Engineer: The target is the Hypervirulence associated protein TUDOR domain-containing protein from Dikarya: MCDNKVTDKHENVINPGDYVGTKIRGGMHEGHVEEIIMDQKRAEEVAVKNPPKVRFKNKNGKMVAHNPSTLEINDTQ

The starting antibody Fv, numbered sequentially along each chain, is: VH: QVQLQESGPGLVKPSQTLSLTCSFSGFSLTTPGMHVGWIRQPSGKGLEWLAHIRSSDKKFYNPSLKSRLTISKDTSKNQVSLKITSVTAADTAVYFCARGQGSLLTSESWGQGTLVTVSS VL: DIQMTQSTSSLSASVGDRVTITCRASQSIDSALNWYQQKPGKAVKLLIYWRNYLQSGVPSRFSGSGSGTDYTLTISSLQQEDFATYFCQQLRSIPPTFGQGTKLEIK

Modelled complex:
Amino acid sequence: MCDNKVTDKHENVINPGDYVGTKIRGGMHEGHVEEIIMDQKRAEEVAVKNPPKVRFKNKNGKMVAHNPSTLEINDTQ
Amino acid sequence: QVQLQESGPGLVKPSQTLSLTCSFSGFSLTTPGMHVGWIRQPSGKGLEWLAHIRSSDKKFYNPSLKSRLTISKDTSKNQVSLKITSVTAADTAVYFCARGQGSLLTSESWGQGTLVTVSS
Amino acid sequence: DIQMTQSTSSLSASVGDRVTITCRASQSIDSALNWYQQKPGKAVKLLIYWRNYLQSGVPSRFSGSGSGTDYTLTISSLQQEDFATYFCQQLRSIPPTFGQGTKLEIK
């Protein structure tokens, strides 16, 4: 069993349910982590590339995926 | 290993202020994302969330009790305190503290609980 | 406040049984749902967080599922140490409310 820990841009551990965000062209993606994708098989099932990826539903309802190191956990809410 | 222990007065008279202390070890409330909170359980009843405090000093209170609650931390002593003013018999319960880490206020580790009885 | 309802307050089962415990929210909670185990005289134990994620040290016979307003905790093969009271909790909004509990007893 592998270590499934990933960290955000400040080296804080990201867990399912955490509220994360990152800037993108034209705005921001943010939402609660739904899943942390660690292996290639799961990545293919959910159509993401180059795990590890953090997958979450953005505010517009669409699922997005980002590299863990580009994310920031928001724990002030 | 994470440990939390509640301490309180045992018995409190109506209208007085209830003071509770959570003493903990195995983690620091200076760690980003860390939080400690209080949950209570009246005898034979369910669990009621009271308050949480984050390492950032952000505080969360149950709206139904908000004017009566004060949560604070002393990070140098590894302690979190809760005060409940103007107590009544409805405040008789076992009081638990719990800690977690992250955006949600998940109670990952709990203390054993301390009974507080409000009686005249 | 979001009300959490556990429709069964007490459930009898035998060692080895598959057991399900249900929890319903008064409005959608978007998977922000935890499950806890409570035994008399013991600290409450987190079992499941964020709908279906198993807390470290919790046996794999425990699992969670659900969506929207309806969530379940499943014990695939009940063990002697699993007789306890189980609570769900929503974390979608303040206050993060608990269900009233389901007591699992030996048949």

Analyst: Every structure and effect on binding here is predicted by a model, not measured.

Engineer: Do heavy-chain p.Pro32Thr and p.Arg54Lys leave binding better or worse than at the start?

Analyst: Worse, by prediction, so the start remains the running best. In CDR-H2, Lys54 keeps arginine's hydrogen bond to the target's Asp75 backbone and trades packing there for a salt bridge. In CDR-H1, Thr32 loses proline's faint touch on Asp75. An added charge pair apparently isn't enough, though either substitution could be responsible.

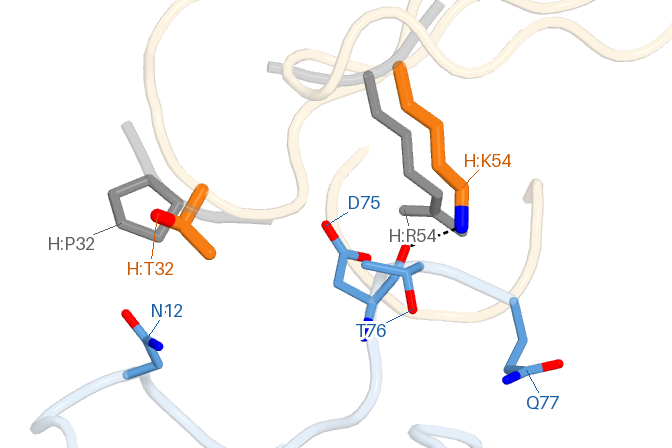
Heavy-chain p.Pro32Thr and p.Arg54Lys, old side chains gray and new orange, with target Asn12, Asp75, Thr76 and Gln77 in blue. These views use one predicted model apiece and draw its polar contacts as dashes; the description keeps to bonds found in a majority of the models.

Engineer: Are light-chain p.Arg51His and p.Tyr53Leu gain-of-affinity substitutions?

Analyst: No, together they sharply reduce predicted affinity. In CDR-L2, Arg51 forms a salt bridge with target Glu34, while Tyr53 bonds to its backbone and rests against target Pro16. The variant cannot be placed reliably, but a mostly neutral histidine and a leucine with no hydroxyl seem poorly suited to those bonds.

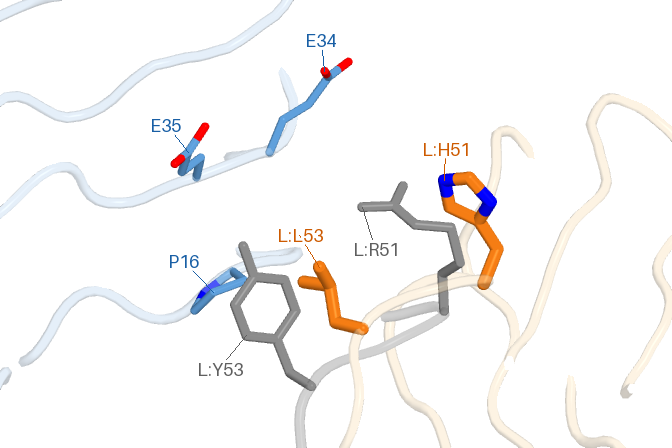
Light-chain p.Arg51His and p.Tyr53Leu with target Pro16, Glu34 and Glu35.

Engineer: Classify the effect of heavy-chain p.Phe60Tyr with light-chain p.Arg92Lys on binding.

Analyst: Increased in the model, making this the running best. Heavy-chain Phe60 lies against target Gln77, whereas tyrosine only grazes Asp75 through Gln77. Light-chain position 92 has no lasting contact either way. Light-chain Trp50 gains a hydrogen bond to target Glu34, but the substituted residues' own contacts don't explain the gain.

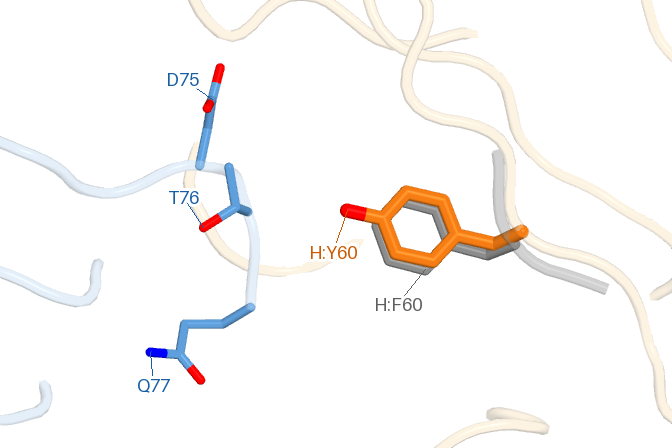
Heavy-chain p.Phe60Tyr with target Asp75, Thr76 and Gln77.

Engineer: Does the variant with heavy-chain p.Gly102Tyr and p.Leu104Met show enhanced affinity over the running best?

Analyst: No, predicted affinity is greatly diminished. In CDR-H3, Tyr102 reaches target Asn12, Asp18, Ile73 and Asp75, where glycine made little contact. However, the binder shifts, Met104 loses leucine's contact with target Gly17, and heavy-chain Ser103 lets go of target Tyr19. The extra bulk may unseat a closely fitted loop.

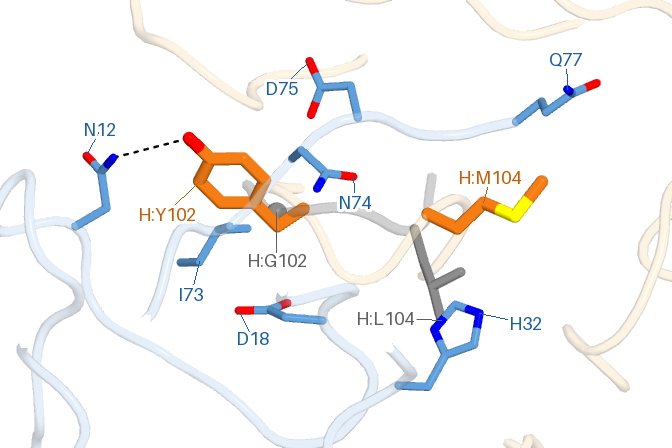
Heavy-chain p.Gly102Tyr and p.Leu104Met with target residues including Asn12, Asp18, Ile73 and Asp75.

Engineer: Is heavy-chain p.Leu104Thr alone expected to increase affinity?

Analyst: No; a large decrease is expected. Threonine still sits against target Gly17, but light-chain Trp50 loses its bond to target Glu34. Glycine leaves its backbone exposed, and leucine's longer nonpolar side chain probably covers that surface better.

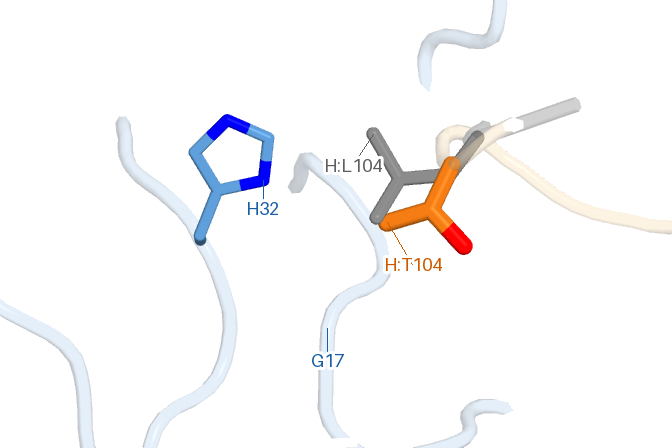
Heavy-chain p.Leu104Thr with target Gly17 and His32.

Engineer: Imagine the running best with only heavy-chain p.Leu104Ile and light-chain p.Tyr53His added. How would affinity compare?

Analyst: Lower, as modelled. Isoleucine keeps the contact with target Gly17, and histidine keeps those with Pro16 and the Glu34 backbone. Heavy-chain Arg54 exchanges its bond to the target's Asp75 backbone for a salt bridge. Such similar contacts leave the decline unexplained.

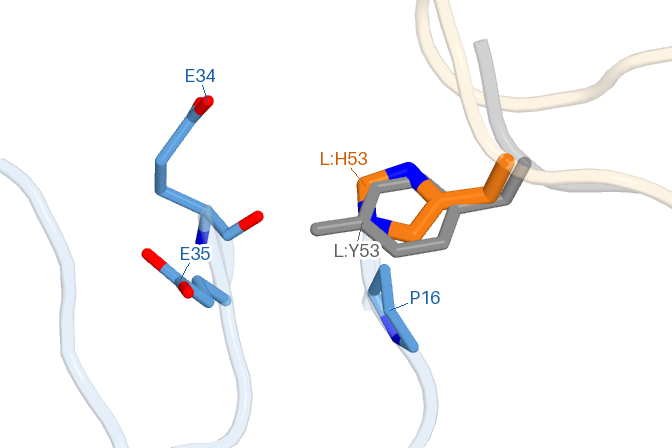
Light-chain p.Tyr53His with target Pro16, Glu34 and Glu35.

Engineer: Does light-chain p.Asn52Arg leave binding better or worse?

Analyst: Better, by prediction, and it joins the running best. Asparagine has no stable contact, while arginine forms a salt bridge with target Glu34, alongside light-chain Arg51. This step isolates one substitution, and its length and positive charge likely suit that acidic site.

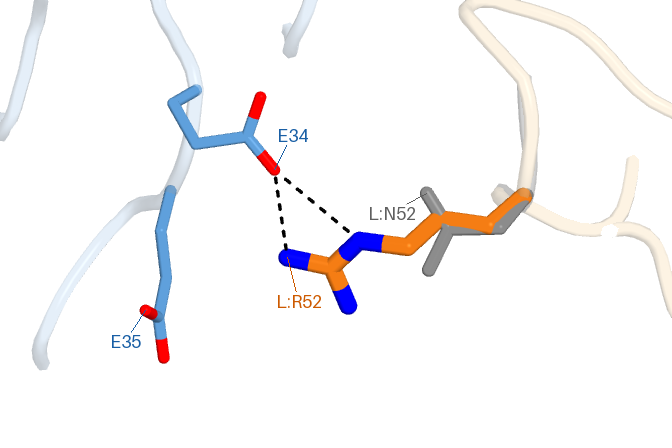
Light-chain p.Asn52Arg with target Glu34 and Glu35.

Engineer: Do heavy-chain p.Arg54Tyr and p.Ser56Asn bring a gain of affinity?

Analyst: No, they reduce computed affinity. Tyr54 still leans on target Asp75 but loses arginine's hydrogen bond to its backbone, and position 56 engages nothing steadily before or after. Removing a positive charge beside an aspartate is a plausible cost.

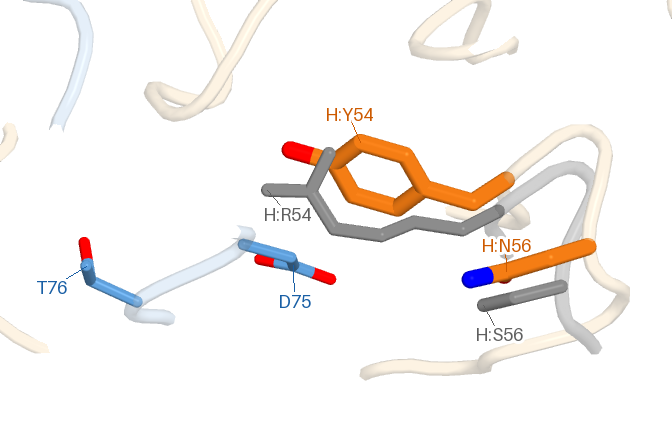
Heavy-chain p.Arg54Tyr and p.Ser56Asn with target Asp75 and Thr76.

Engineer: Is binding increased, decreased or unchanged by heavy-chain p.Leu105Ser with light-chain p.Pro96Leu?

Analyst: Increased in the prediction, and both carry forward. Neither old residue holds the target steadily. Now Ser105 hydrogen-bonds through its backbone to the target's terminal Gln77, and Leu96 in CDR-L3 nestles against that residue. Heavy-chain His52 also engages Gln77. At target Asp75, heavy-chain Gly33 and Arg54 lose hydrogen bonds, while Arg54 gains a salt bridge. Together, the substitutions seem to form a pocket for the target's tail.

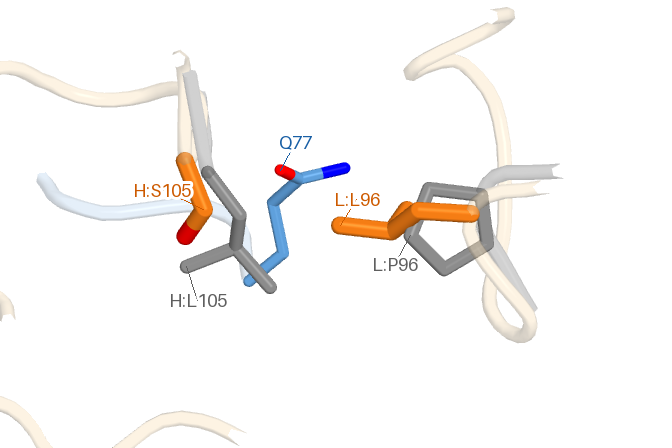
Heavy-chain p.Leu105Ser and light-chain p.Pro96Leu with target Gln77.

Engineer: Does the heavy-chain p.His52Tyr variant show enhanced affinity?

Analyst: No, modelled affinity is much diminished. This CDR-H2 histidine presses against target Gln77 and bonds to its backbone, while tyrosine hardly meets it. Heavy-chain Arg54 also loses Gln77, and heavy-chain Ser103 loses a backbone bond with target Thr76. The larger ring probably crowds the tail out.

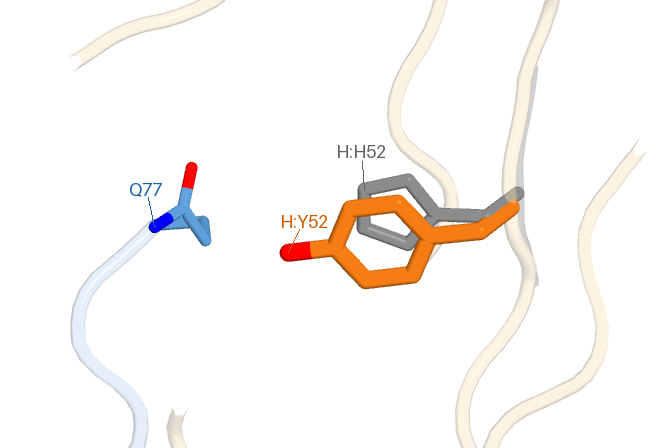
Heavy-chain p.His52Tyr with target Gln77.

Engineer: Are heavy-chain p.Gly33Arg and p.Arg54Tyr expected to increase affinity?

Analyst: No; a steep decrease is expected. Where glycine only skims target Asp75, Arg33 reaches Asn12 and Ile73. But Tyr54 gives up the Asp75 salt bridge and most contact with target Gln77, and heavy-chain His52, Ser103 and Leu104 lose tail contacts too. The new interactions apparently cannot replace these.

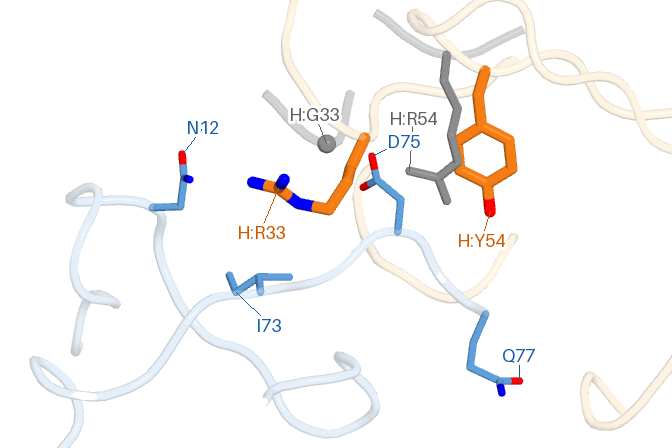
Heavy-chain p.Gly33Arg and p.Arg54Tyr with target Asn12, Ile73, Asp75 and Gln77.

Engineer: Suppose only light-chain p.Tyr53Met and p.Ser56Trp differ from the running best. How would affinity compare?

Analyst: Predicted affinity is lower. Methionine still covers target Pro16 but lacks tyrosine's bond to the Glu34 backbone, and light-chain framework Tyr49 loses Pro16. Trp56, like serine, finds no steady partner. This suggests that nonpolar contact alone is insufficient at position 53.

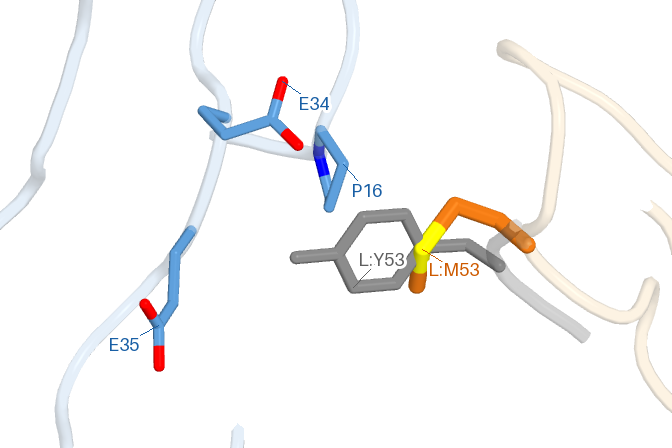
Light-chain p.Tyr53Met with target Pro16, Glu34 and Glu35.

Engineer: Tell me whether heavy-chain p.Arg54Thr with light-chain p.Ser56Leu leaves binding better or worse.

Analyst: Far worse in the model, with no dependable structure to show new contacts. Light-chain Ser56 has no regular contact to lose, whereas heavy-chain Arg54 holds both Asp75 and Gln77 of the target. A short, neutral threonine probably cannot span them.

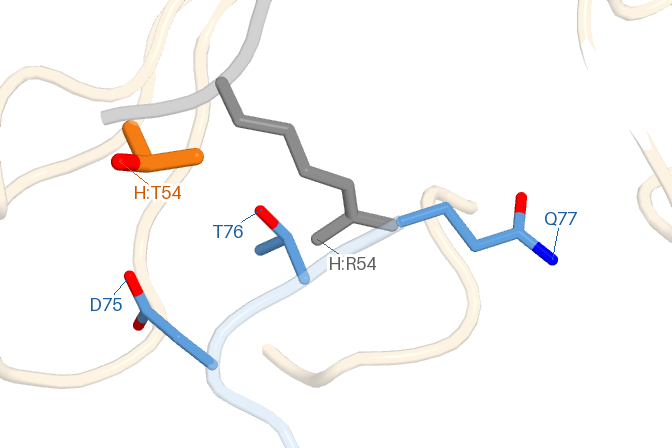
Heavy-chain p.Arg54Thr with target Asp75, Thr76 and Gln77.

Engineer: Are heavy-chain p.Gly33Asn and p.Ser105Ile a gain-of-affinity pair?

Analyst: No, they reduce predicted affinity. Asn33, like glycine, only brushes the target. Ile105 replaces serine's backbone hydrogen bond to target Gln77 with packing. The Gln77 backbone now bonds to heavy-chain Lys58 and Tyr60 instead of His52 and Arg54, suggesting that the tail settles less favorably.

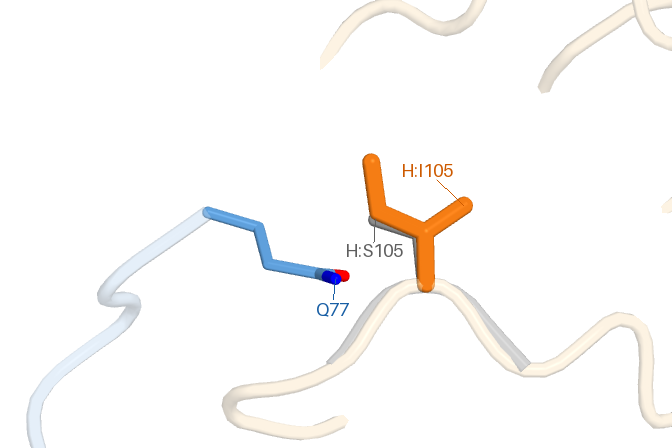
Heavy-chain p.Ser105Ile with target Gln77.

Engineer: Classify the effect of heavy-chain p.Leu104Gly and p.Ser105Phe on binding.

Analyst: Strongly decreased, as computed. Leucine's packing against target Gly17, His32 and Gln77 dwindles to a light touch on Gly17. Phe105 loses the bond to Gln77, and heavy-chain His52 loses that residue too. Light-chain Asp30 gains a salt bridge with target Lys57, which seemingly cannot offset the reshaped CDR-H3.

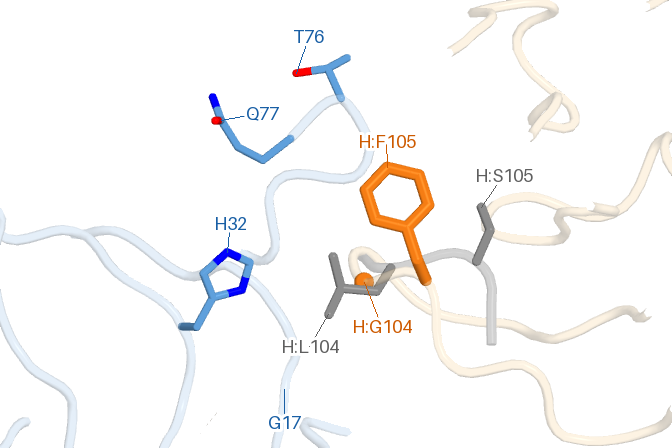
Heavy-chain p.Leu104Gly and p.Ser105Phe with target Gly17, His32, Thr76 and Gln77.

Engineer: Which design is best overall?

Analyst: The one carrying heavy-chain p.Phe60Tyr and p.Leu105Ser with light-chain p.Asn52Arg, p.Arg92Lys and p.Pro96Leu. Its interface is confidently modelled, and it is predicted to bind far better than the start: VH: QVQLQESGPGLVKPSQTLSLTCSFSGFSLTTPGMHVGWIRQPSGKGLEWLAHIRSSDKKYYNPSLKSRLTISKDTSKNQVSLKITSVTAADTAVYFCARGQGSLSTSESWGQGTLVTVSS VL: DIQMTQSTSSLSASVGDRVTITCRASQSIDSALNWYQQKPGKAVKLLIYWRRYLQSGVPSRFSGSGSGTDYTLTISSLQQEDFATYFCQQLKSIPLTFGQGTKLEIK

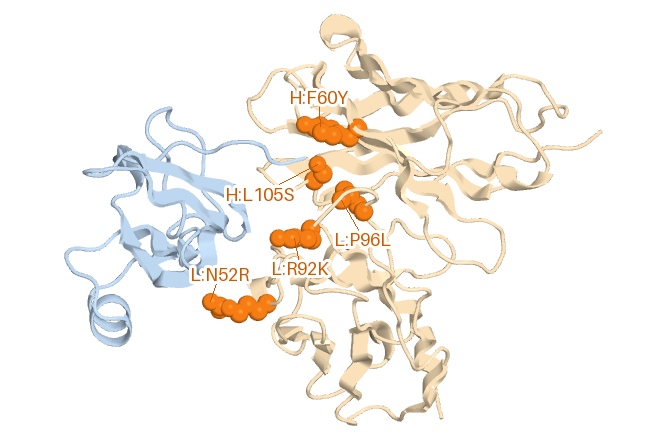
The final complex, target pale blue and binder pale orange, with side chains that differ from the start as orange spheres.

Engineer: What does this target want from a binder?

Analyst: The predictions favor light-chain arginines at 51 and 52 for target Glu34, with aromatic Tyr49, Trp50 and Tyr53 around target Pro16. In the middle, they favor heavy-chain Ser103 for hydrogen bonding and nonpolar Leu104 over target Gly17. For the target's tail, Asp75 to Gln77, they favor a long, positive Arg54, a compact His52 and a small Ser105 on the heavy chain, with heavy-chain Tyr60 and light-chain Leu96 providing packing.

They argue against tyrosine at heavy-chain 52 and threonine at 104. With less certainty, because those substitutions come in pairs, they also disfavor bulk at heavy-chain 33, 102 and 105, and replacing heavy-chain Arg54 or light-chain Tyr53. Avoid adding contacts at the edge that disturb this central fit.